The target was an acetyltransferase of the GNAT family from Paenibacillus, or possibly one domain of it. The site addressed by the binder, an antibody Fv, spanned a helical face, a neighbouring turn between strands and a loop near the C-terminus. Every structure and outcome described here came from computer prediction, and none was measured in a laboratory.

Target sequence: MQKLLFTKGYRDHDKLRASFFELAANTFGIHFEEWYQQGCWGEGYVPFSYVDGDQVVANVSVNLLELIIHGEKYKAIQIGTVMTHPDYR

Starting antibody: VH: EVQLVESGGGLIQPGGSLRLSCSASEFTFSGNYMTWVRQAPGKGLEWVSIIRGGINAKYADSVKGRFSISRDDSRNTLYLQMNSLRAEDTAVYYCARLDSPYGSDSSDEGLDIWGQGTMVTVSS VL: QSALTQPPSASGSPGQSVTISCTGTRSDVSFGYFISWYQQHPGKAPKLIISENSKRPSGVPARFSGSKSGNRASLTVSGLQTEDEADYYCSSFSYSLLKEVFGTGTKVTVL

Predicted complex (target, then binder):
Amino acid sequence: MQKLLFTKGYRDHDKLRASFFELAANTFGIHFEEWYQQGCWGEGYVPFSYVDGDQVVANVSVNLLELIIHGEKYKAIQIGTVMTHPDYR
Amino acid sequence: EVQLVESGGGLIQPGGSLRLSCSASEFTFSGNYMTWVRQAPGKGLEWVSIIRGGINAKYADSVKGRFSISRDDSRNTLYLQMNSLRAEDTAVYYCARLDSPYGSDSSDEGLDIWGQGTMVTVSS
Amino acid sequence: QSALTQPPSASGSPGQSVTISCTGTRSDVSFGYFISWYQQHPGKAPKLIISENSKRPSGVPARFSGSKSGNRASLTVSGLQTEDEADYYCSSFSYSLLKEVFGTGTKVTVL
């Protein structure tokens, strides 16, 4: 078993970002590159991953949201982008 | 000057085995992905195999189970063990470095250093 | 693995521009985010001329430029010179899969 490293918030790390987007595309058919180029990966979106070198092998992302319920504002956390690389299952 | 030099090519009969070597000078493999790429006469480039570290290897479907990539970082040498050779394996075999800079600021991603190639001919 | 599709040939006169396309066989999944381009003169090893879709490695003339949109990448050679006559290959590398796919190759002829 190879050692996996825990990492997070690698928006500006080109290789890990590419691995993340490719895994998401292969897992869900979701294509994050346009979303990223439009600046949509902001401070509120944080992937938490195990990585093997430059490969993202497992991920859970957190989205920080603001909900409006009956005119009142509430902070919420959404869990998303839950995926595991097929070679590491 | 940074160089890769392949050796070990030659003429072999179908079903035979060859071991290719690729020696680096003026740089160490440390941290870099090393690859084998082949080109059949008059044909295009075909990716064969890649290795990161001593045990993390991937192969093209056409060679999986027959070829084995390895590297010896203490000798600065990459190897390709080719077994059960077939006529369609006839090609020039290049070793190449995939540039893998930690941090993306100053590095070009791609096969930035290539050897001159070694010819493998599989024929009766 | 499927090769990336390139036109088999392209030509131009000295000083003109030539553009070579590179297209994946699946538009959304297997065409990687990083496309590289290689130049190969007869009897020589390939040489990296474009990395990361559009970056030129040190020593590559500014007349070489690359772009990518969706599942299509392009290499443009402007101000064509006789030494640009060569074979050109695109490639896609996947950091998730640790796999590379080359294009079918384009022979550029300078008329």

Residues are numbered sequentially along each chain, and those without a heavy-chain or light-chain label belong to the target. At the start, CDR-L3 lay against the helix around Glu22, while heavy-chain Tyr33, Arg52 and Lys58 met the target's Asp54, Asp52 and Asp87, respectively. Each mutant was compared with the parent sequence, meaning the best design up to that point.

Light-chain L98Y made predicted binding much weaker. The CDR-L3 leucine had rested against Gln55, and with tyrosine the antibody could not be placed reliably. A larger, more rigid ring may have fitted poorly there.

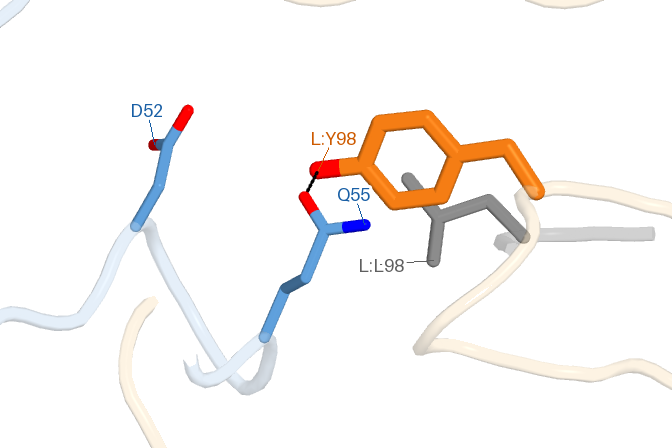
Light-chain L98Y near Asp52 and Gln55, with the old side chain in gray, the new one in orange and target residues in blue. Only one of the repeated predictions is pictured each time, with dashes for its possible hydrogen bonds; the text counts only contacts that most of the models share.

With light-chain S96D, predicted binding was also far weaker. This CDR-L3 serine had nestled against Ser19 and Glu22, with backbone hydrogen bonds to Glu22, Gln55 and His85. The mutant's pose was uncertain, but a carboxylate so close to Glu22 would plausibly be repelled.

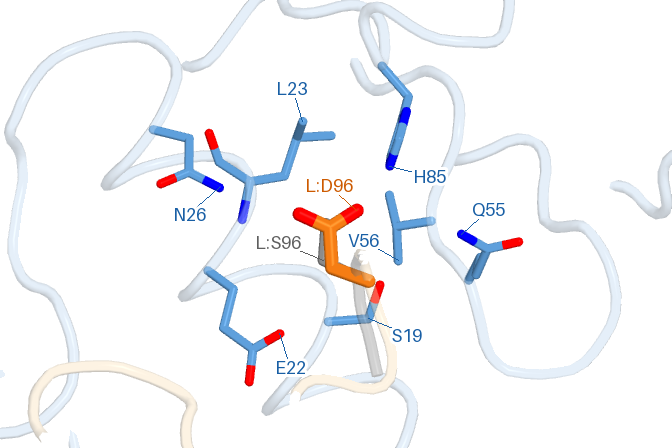
Light-chain S96D, laid onto the parent's pose, near Ser19, Glu22, Gln55 and His85.

Heavy-chain R52I/S100Q weakened predicted binding. The CDR-H2 arginine had formed a salt bridge with Asp52, whereas the CDR-H3 serine only grazed Lys15 and Asp54. Isoleucine could not supply that charge, but no dependable structure emerged and the two effects could not be separated.

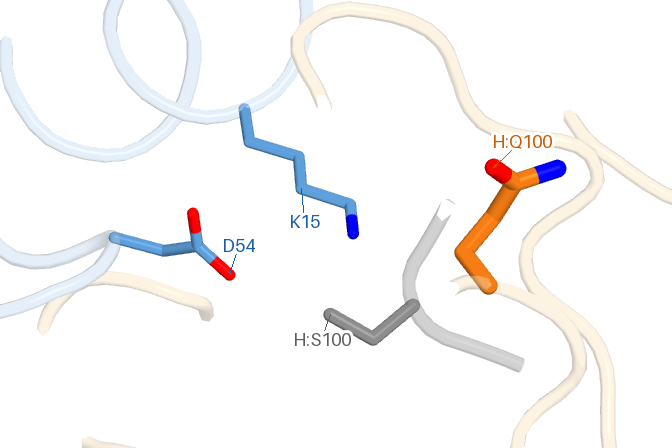
Heavy-chain S100Q beside Lys15 and Asp54.

Combining heavy-chain Y33R with light-chain S96I gave much weaker predicted binding. The CDR-H1 tyrosine had hydrogen-bonded to Asp54, and the serine had sat close against the helix. Arginine can pair with aspartate, but the model was too uncertain to show whether it did, or whether the branched isoleucine crowded Ser19 and Glu22.

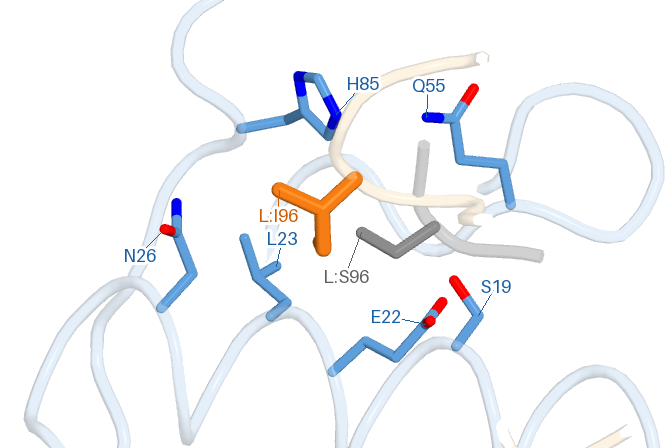
Light-chain S96I among Ser19, Glu22, Gln55 and His85.

Predicted binding was far weaker for heavy-chain R52Y with light-chain S96R. This mutant gave up the charge facing Asp52 and put a long side chain in the serine's place. No convincing pose was found, so it remained a guess that arginine's bulk outweighed any attraction to Glu22.

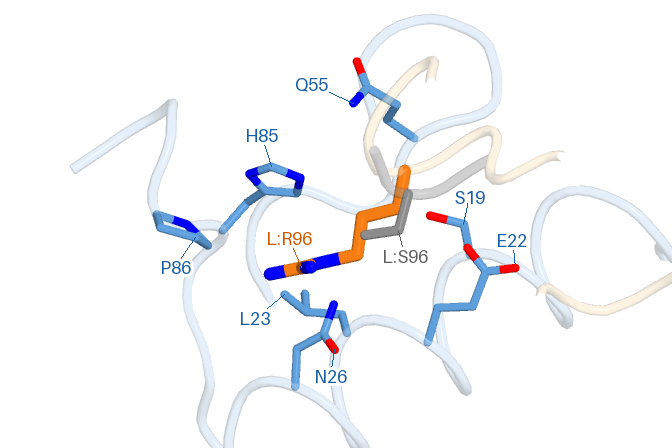
Light-chain S96R, laid onto the parent's pose, near Ser19, Glu22, Asn26 and His85.

Light-chain S94F/L98D left predicted binding much weaker, and the starting design remained the parent sequence. The serine had hydrogen-bonded to Glu22 and the leucine had leaned on Gln55. The new contacts were unresolved; either the bulky ring or an added acid near an acidic surface could have been responsible.

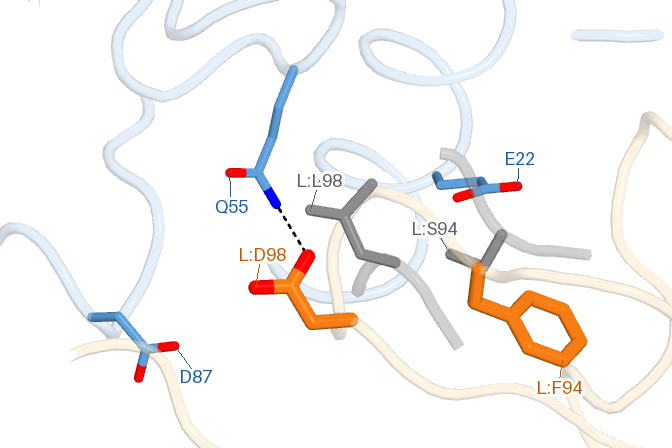
Light-chain S94F/L98D with Glu22, Gln55 and Asp87.

Heavy-chain R52Y with light-chain L97F made predicted binding stronger, and both mutations entered the parent sequence. The CDR-L3 leucine had only brushed the target, whereas phenylalanine settled against Glu22, Asn26, His85 and Pro86. The tyrosine traded the Asp52 salt bridge for packing on Gly53. Broad rings can cover such surfaces well, although neither mutation was tested alone. Since heavy-chain R52Y was acceptable here, light-chain S96R became the likelier cause of the earlier loss.

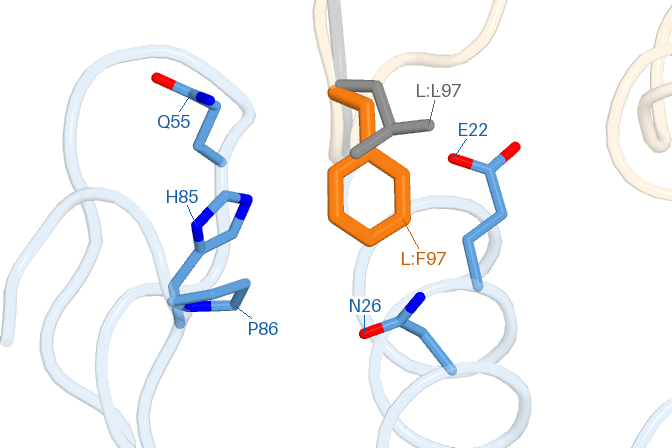
Light-chain L97F with Glu22, Asn26, Gln55, His85 and Pro86.

Light-chain S94G gave stronger predicted binding and was carried forward. Glycine lost the serine's hydrogen bond to Glu22, but light-chain Tyr33 formed one instead, while releasing Ala18 and Phe21. Lys15 gained a salt bridge from heavy-chain Asp99 and packing from light-chain Phe34, and lost its packing with heavy-chain Glu109. Removing a side chain may have let the surrounding loops settle more favorably.

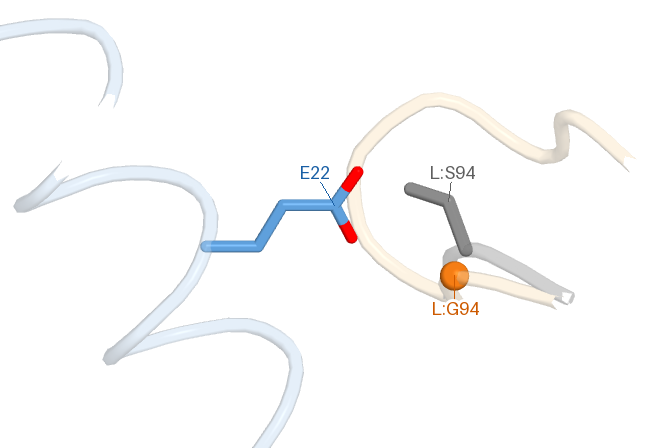
Light-chain S94G beside Glu22.

For light-chain G32Y/S96Y, predicted binding was much weaker. Where the CDR-L1 glycine had scarcely reached the target, tyrosine lay against Phe21, Glu22, Ala25 and Glu33 and hydrogen-bonded to His31 and Glu33. However, light-chain Tyr96 lacked the serine's backbone bond to Glu22 and the side-chain bond it had by then made to His85. Heavy-chain Tyr33 also lost its bond to Asp54, and light-chain Phe97 left Asn26. The added contacts apparently could not repay this disruption.

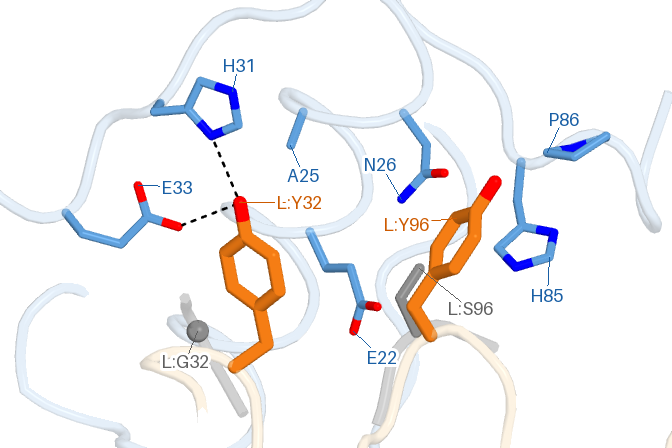
Light-chain G32Y/S96Y near Glu22, Ala25, His31, Glu33 and His85.

Heavy-chain E109K with light-chain G32L strengthened predicted binding, and this mutant became the parent sequence. Neither new side chain held a steady contact, and the old residues had made little or none, so local contacts did not explain the gain. The pose shifted: heavy-chain Ser100 and the backbone of heavy-chain Pro101 gained hydrogen bonds to Lys15, and heavy-chain Tyr102 replaced heavy-chain Tyr52 against Gly53. The benefit may therefore have come indirectly, through the seating of CDR-H3.

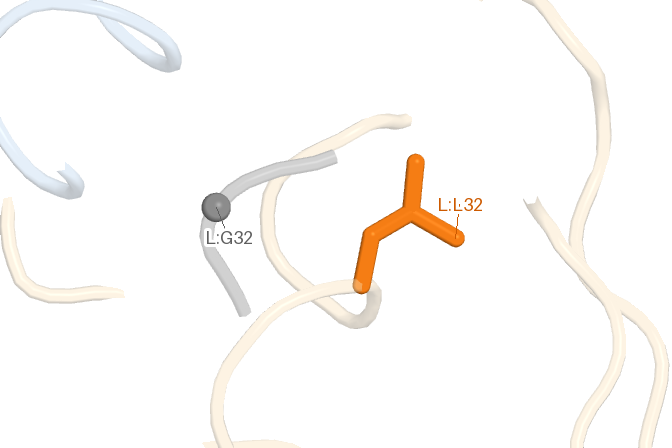
Light-chain G32L, with the old binder laid onto the new pose and no target residue close enough to draw.

Much weaker predicted binding followed heavy-chain Y33D/Y102F. Phenylalanine still covered Gly53, but aspartate lost the tyrosine's hydrogen bond to Asp54 and found no lasting partner. That pointed toward heavy-chain Y33D, a short acid facing an acidic turn, without proving it.

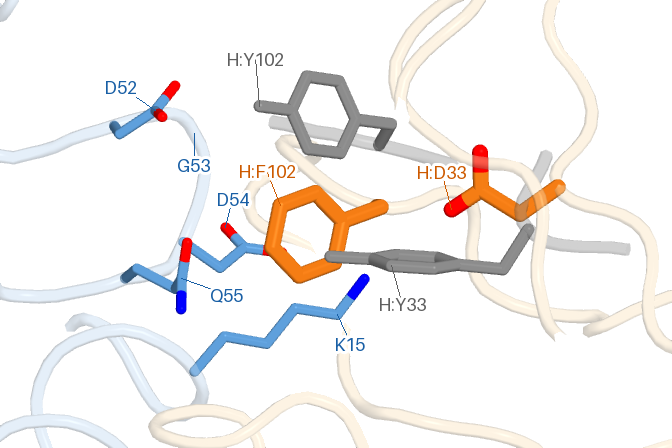
Heavy-chain Y33D/Y102F with Lys15, Asp52, Gly53, Asp54 and Gln55.

Light-chain S96E/F97Y greatly weakened predicted binding. The original pair had bridged the Glu22 helix and the His85 loop, and the mutant had no trustworthy pose. Glutamate probably shared aspartate's difficulty beside Glu22, although the tyrosine's added hydroxyl could also have mattered.

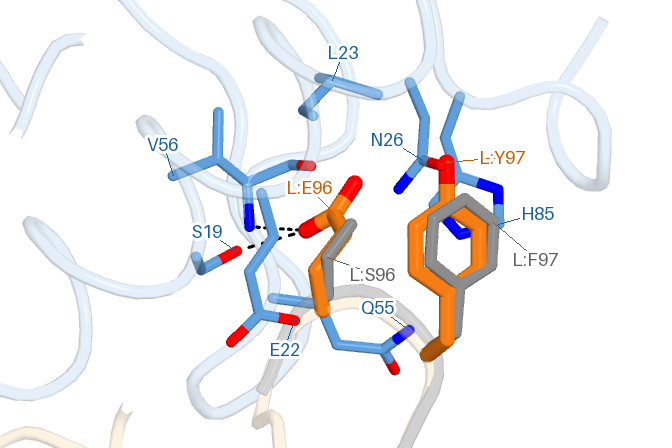
Light-chain S96E/F97Y near Ser19, Glu22, Asn26, Gln55 and His85.

With heavy-chain K58G, predicted binding became far weaker. The CDR-H2 lysine had formed a salt bridge with Asp87, and glycine made no stable contact. The antibody also moved, separating heavy-chain Tyr102 from Gly53 and light-chain Tyr95 from Ser19, and breaking a hydrogen bond from light-chain Ser96 to His85. The charge pair seemed to help hold the wider interface in register.

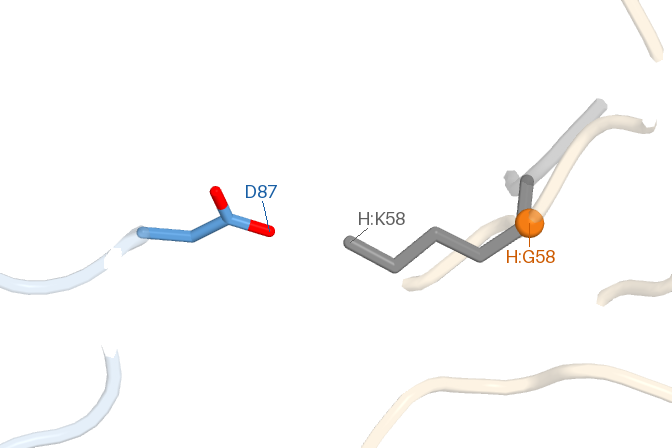
Heavy-chain K58G beside Asp87.

Heavy-chain P101Q/S104D left predicted binding essentially unchanged and was not kept. Both CDR-H3 positions made backbone hydrogen bonds to Lys15 before and after, which probably explained their tolerance of different side chains. A new contact between light-chain Phe31 and the target's His31 brought no evident net benefit.

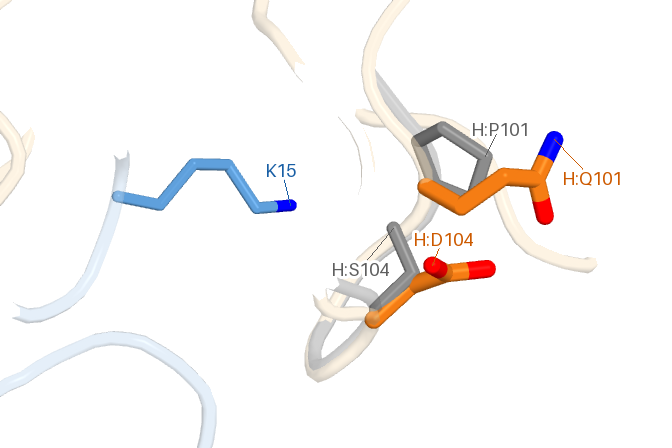
Heavy-chain P101Q/S104D around Lys15.

Light-chain Y95K/F97Y produced much weaker predicted binding. The original tyrosine had stretched across Lys15, Ser19 and Asp54, with a backbone hydrogen bond to Glu22, while the phenylalanine reached His85 and Pro86. The mutant could not be positioned with confidence. Lysine removed an aromatic surface and may have repelled Lys15, but light-chain F97Y, present in an earlier loss too, could not be cleared.

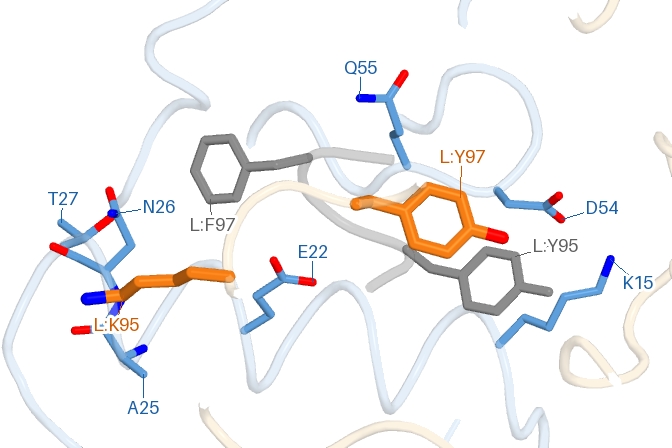
Light-chain Y95K/F97Y, laid onto the parent's pose, near Lys15, Glu22, Asn26 and Asp54.

The best design overall carried heavy-chain R52Y/E109K and light-chain G32L/S94G/L97F. Its interface was modelled with confidence, and its predicted binding was far stronger than that of the starting antibody.

Final antibody: VH: EVQLVESGGGLIQPGGSLRLSCSASEFTFSGNYMTWVRQAPGKGLEWVSIIYGGINAKYADSVKGRFSISRDDSRNTLYLQMNSLRAEDTAVYYCARLDSPYGSDSSDKGLDIWGQGTMVTVSS VL: QSALTQPPSASGSPGQSVTISCTGTRSDVSFLYFISWYQQHPGKAPKLIISENSKRPSGVPARFSGSKSGNRASLTVSGLQTEDEADYYCSSFGYSFLKEVFGTGTKVTVL

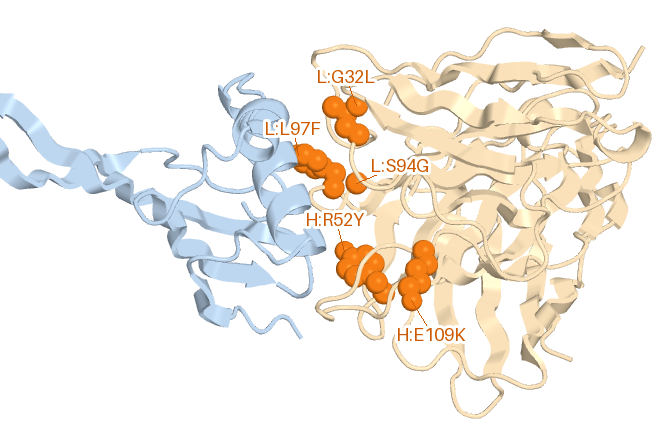
The whole final complex, with the target in pale blue, the binder in pale orange and side chains that differ from the start as orange spheres.

Against this target, the predictions favored a CDR-L3 fitted closely around Glu22: aromatic light-chain Tyr95 across Lys15, Ser19 and Asp54, small polar light-chain Ser96 bonded to the helix and His85, light-chain Phe97 against Asn26 and Pro86, and aliphatic light-chain Leu98 on Gln55. Glycine was preferred to serine at light-chain position 94, while the rings of light-chain Tyr33 and Phe34 covered the helix around Ala18. The favored design also met the target's acids with a hydrogen-bond donor, heavy-chain Tyr33 for Asp54, and a positive charge, heavy-chain Lys58 for Asp87. CDR-H3 held Lys15 largely through backbone bonds, and the salt bridge to Asp52 was dispensable.

The predictions disfavored removing heavy-chain Lys58, placing tyrosine at light-chain position 98, and giving light-chain position 96 an acidic or larger side chain, although only aspartate was tested alone there. Replacing heavy-chain Tyr33 or light-chain Tyr95, or adding a hydroxyl to light-chain Phe97, also looked risky, on the less certain evidence of paired mutations.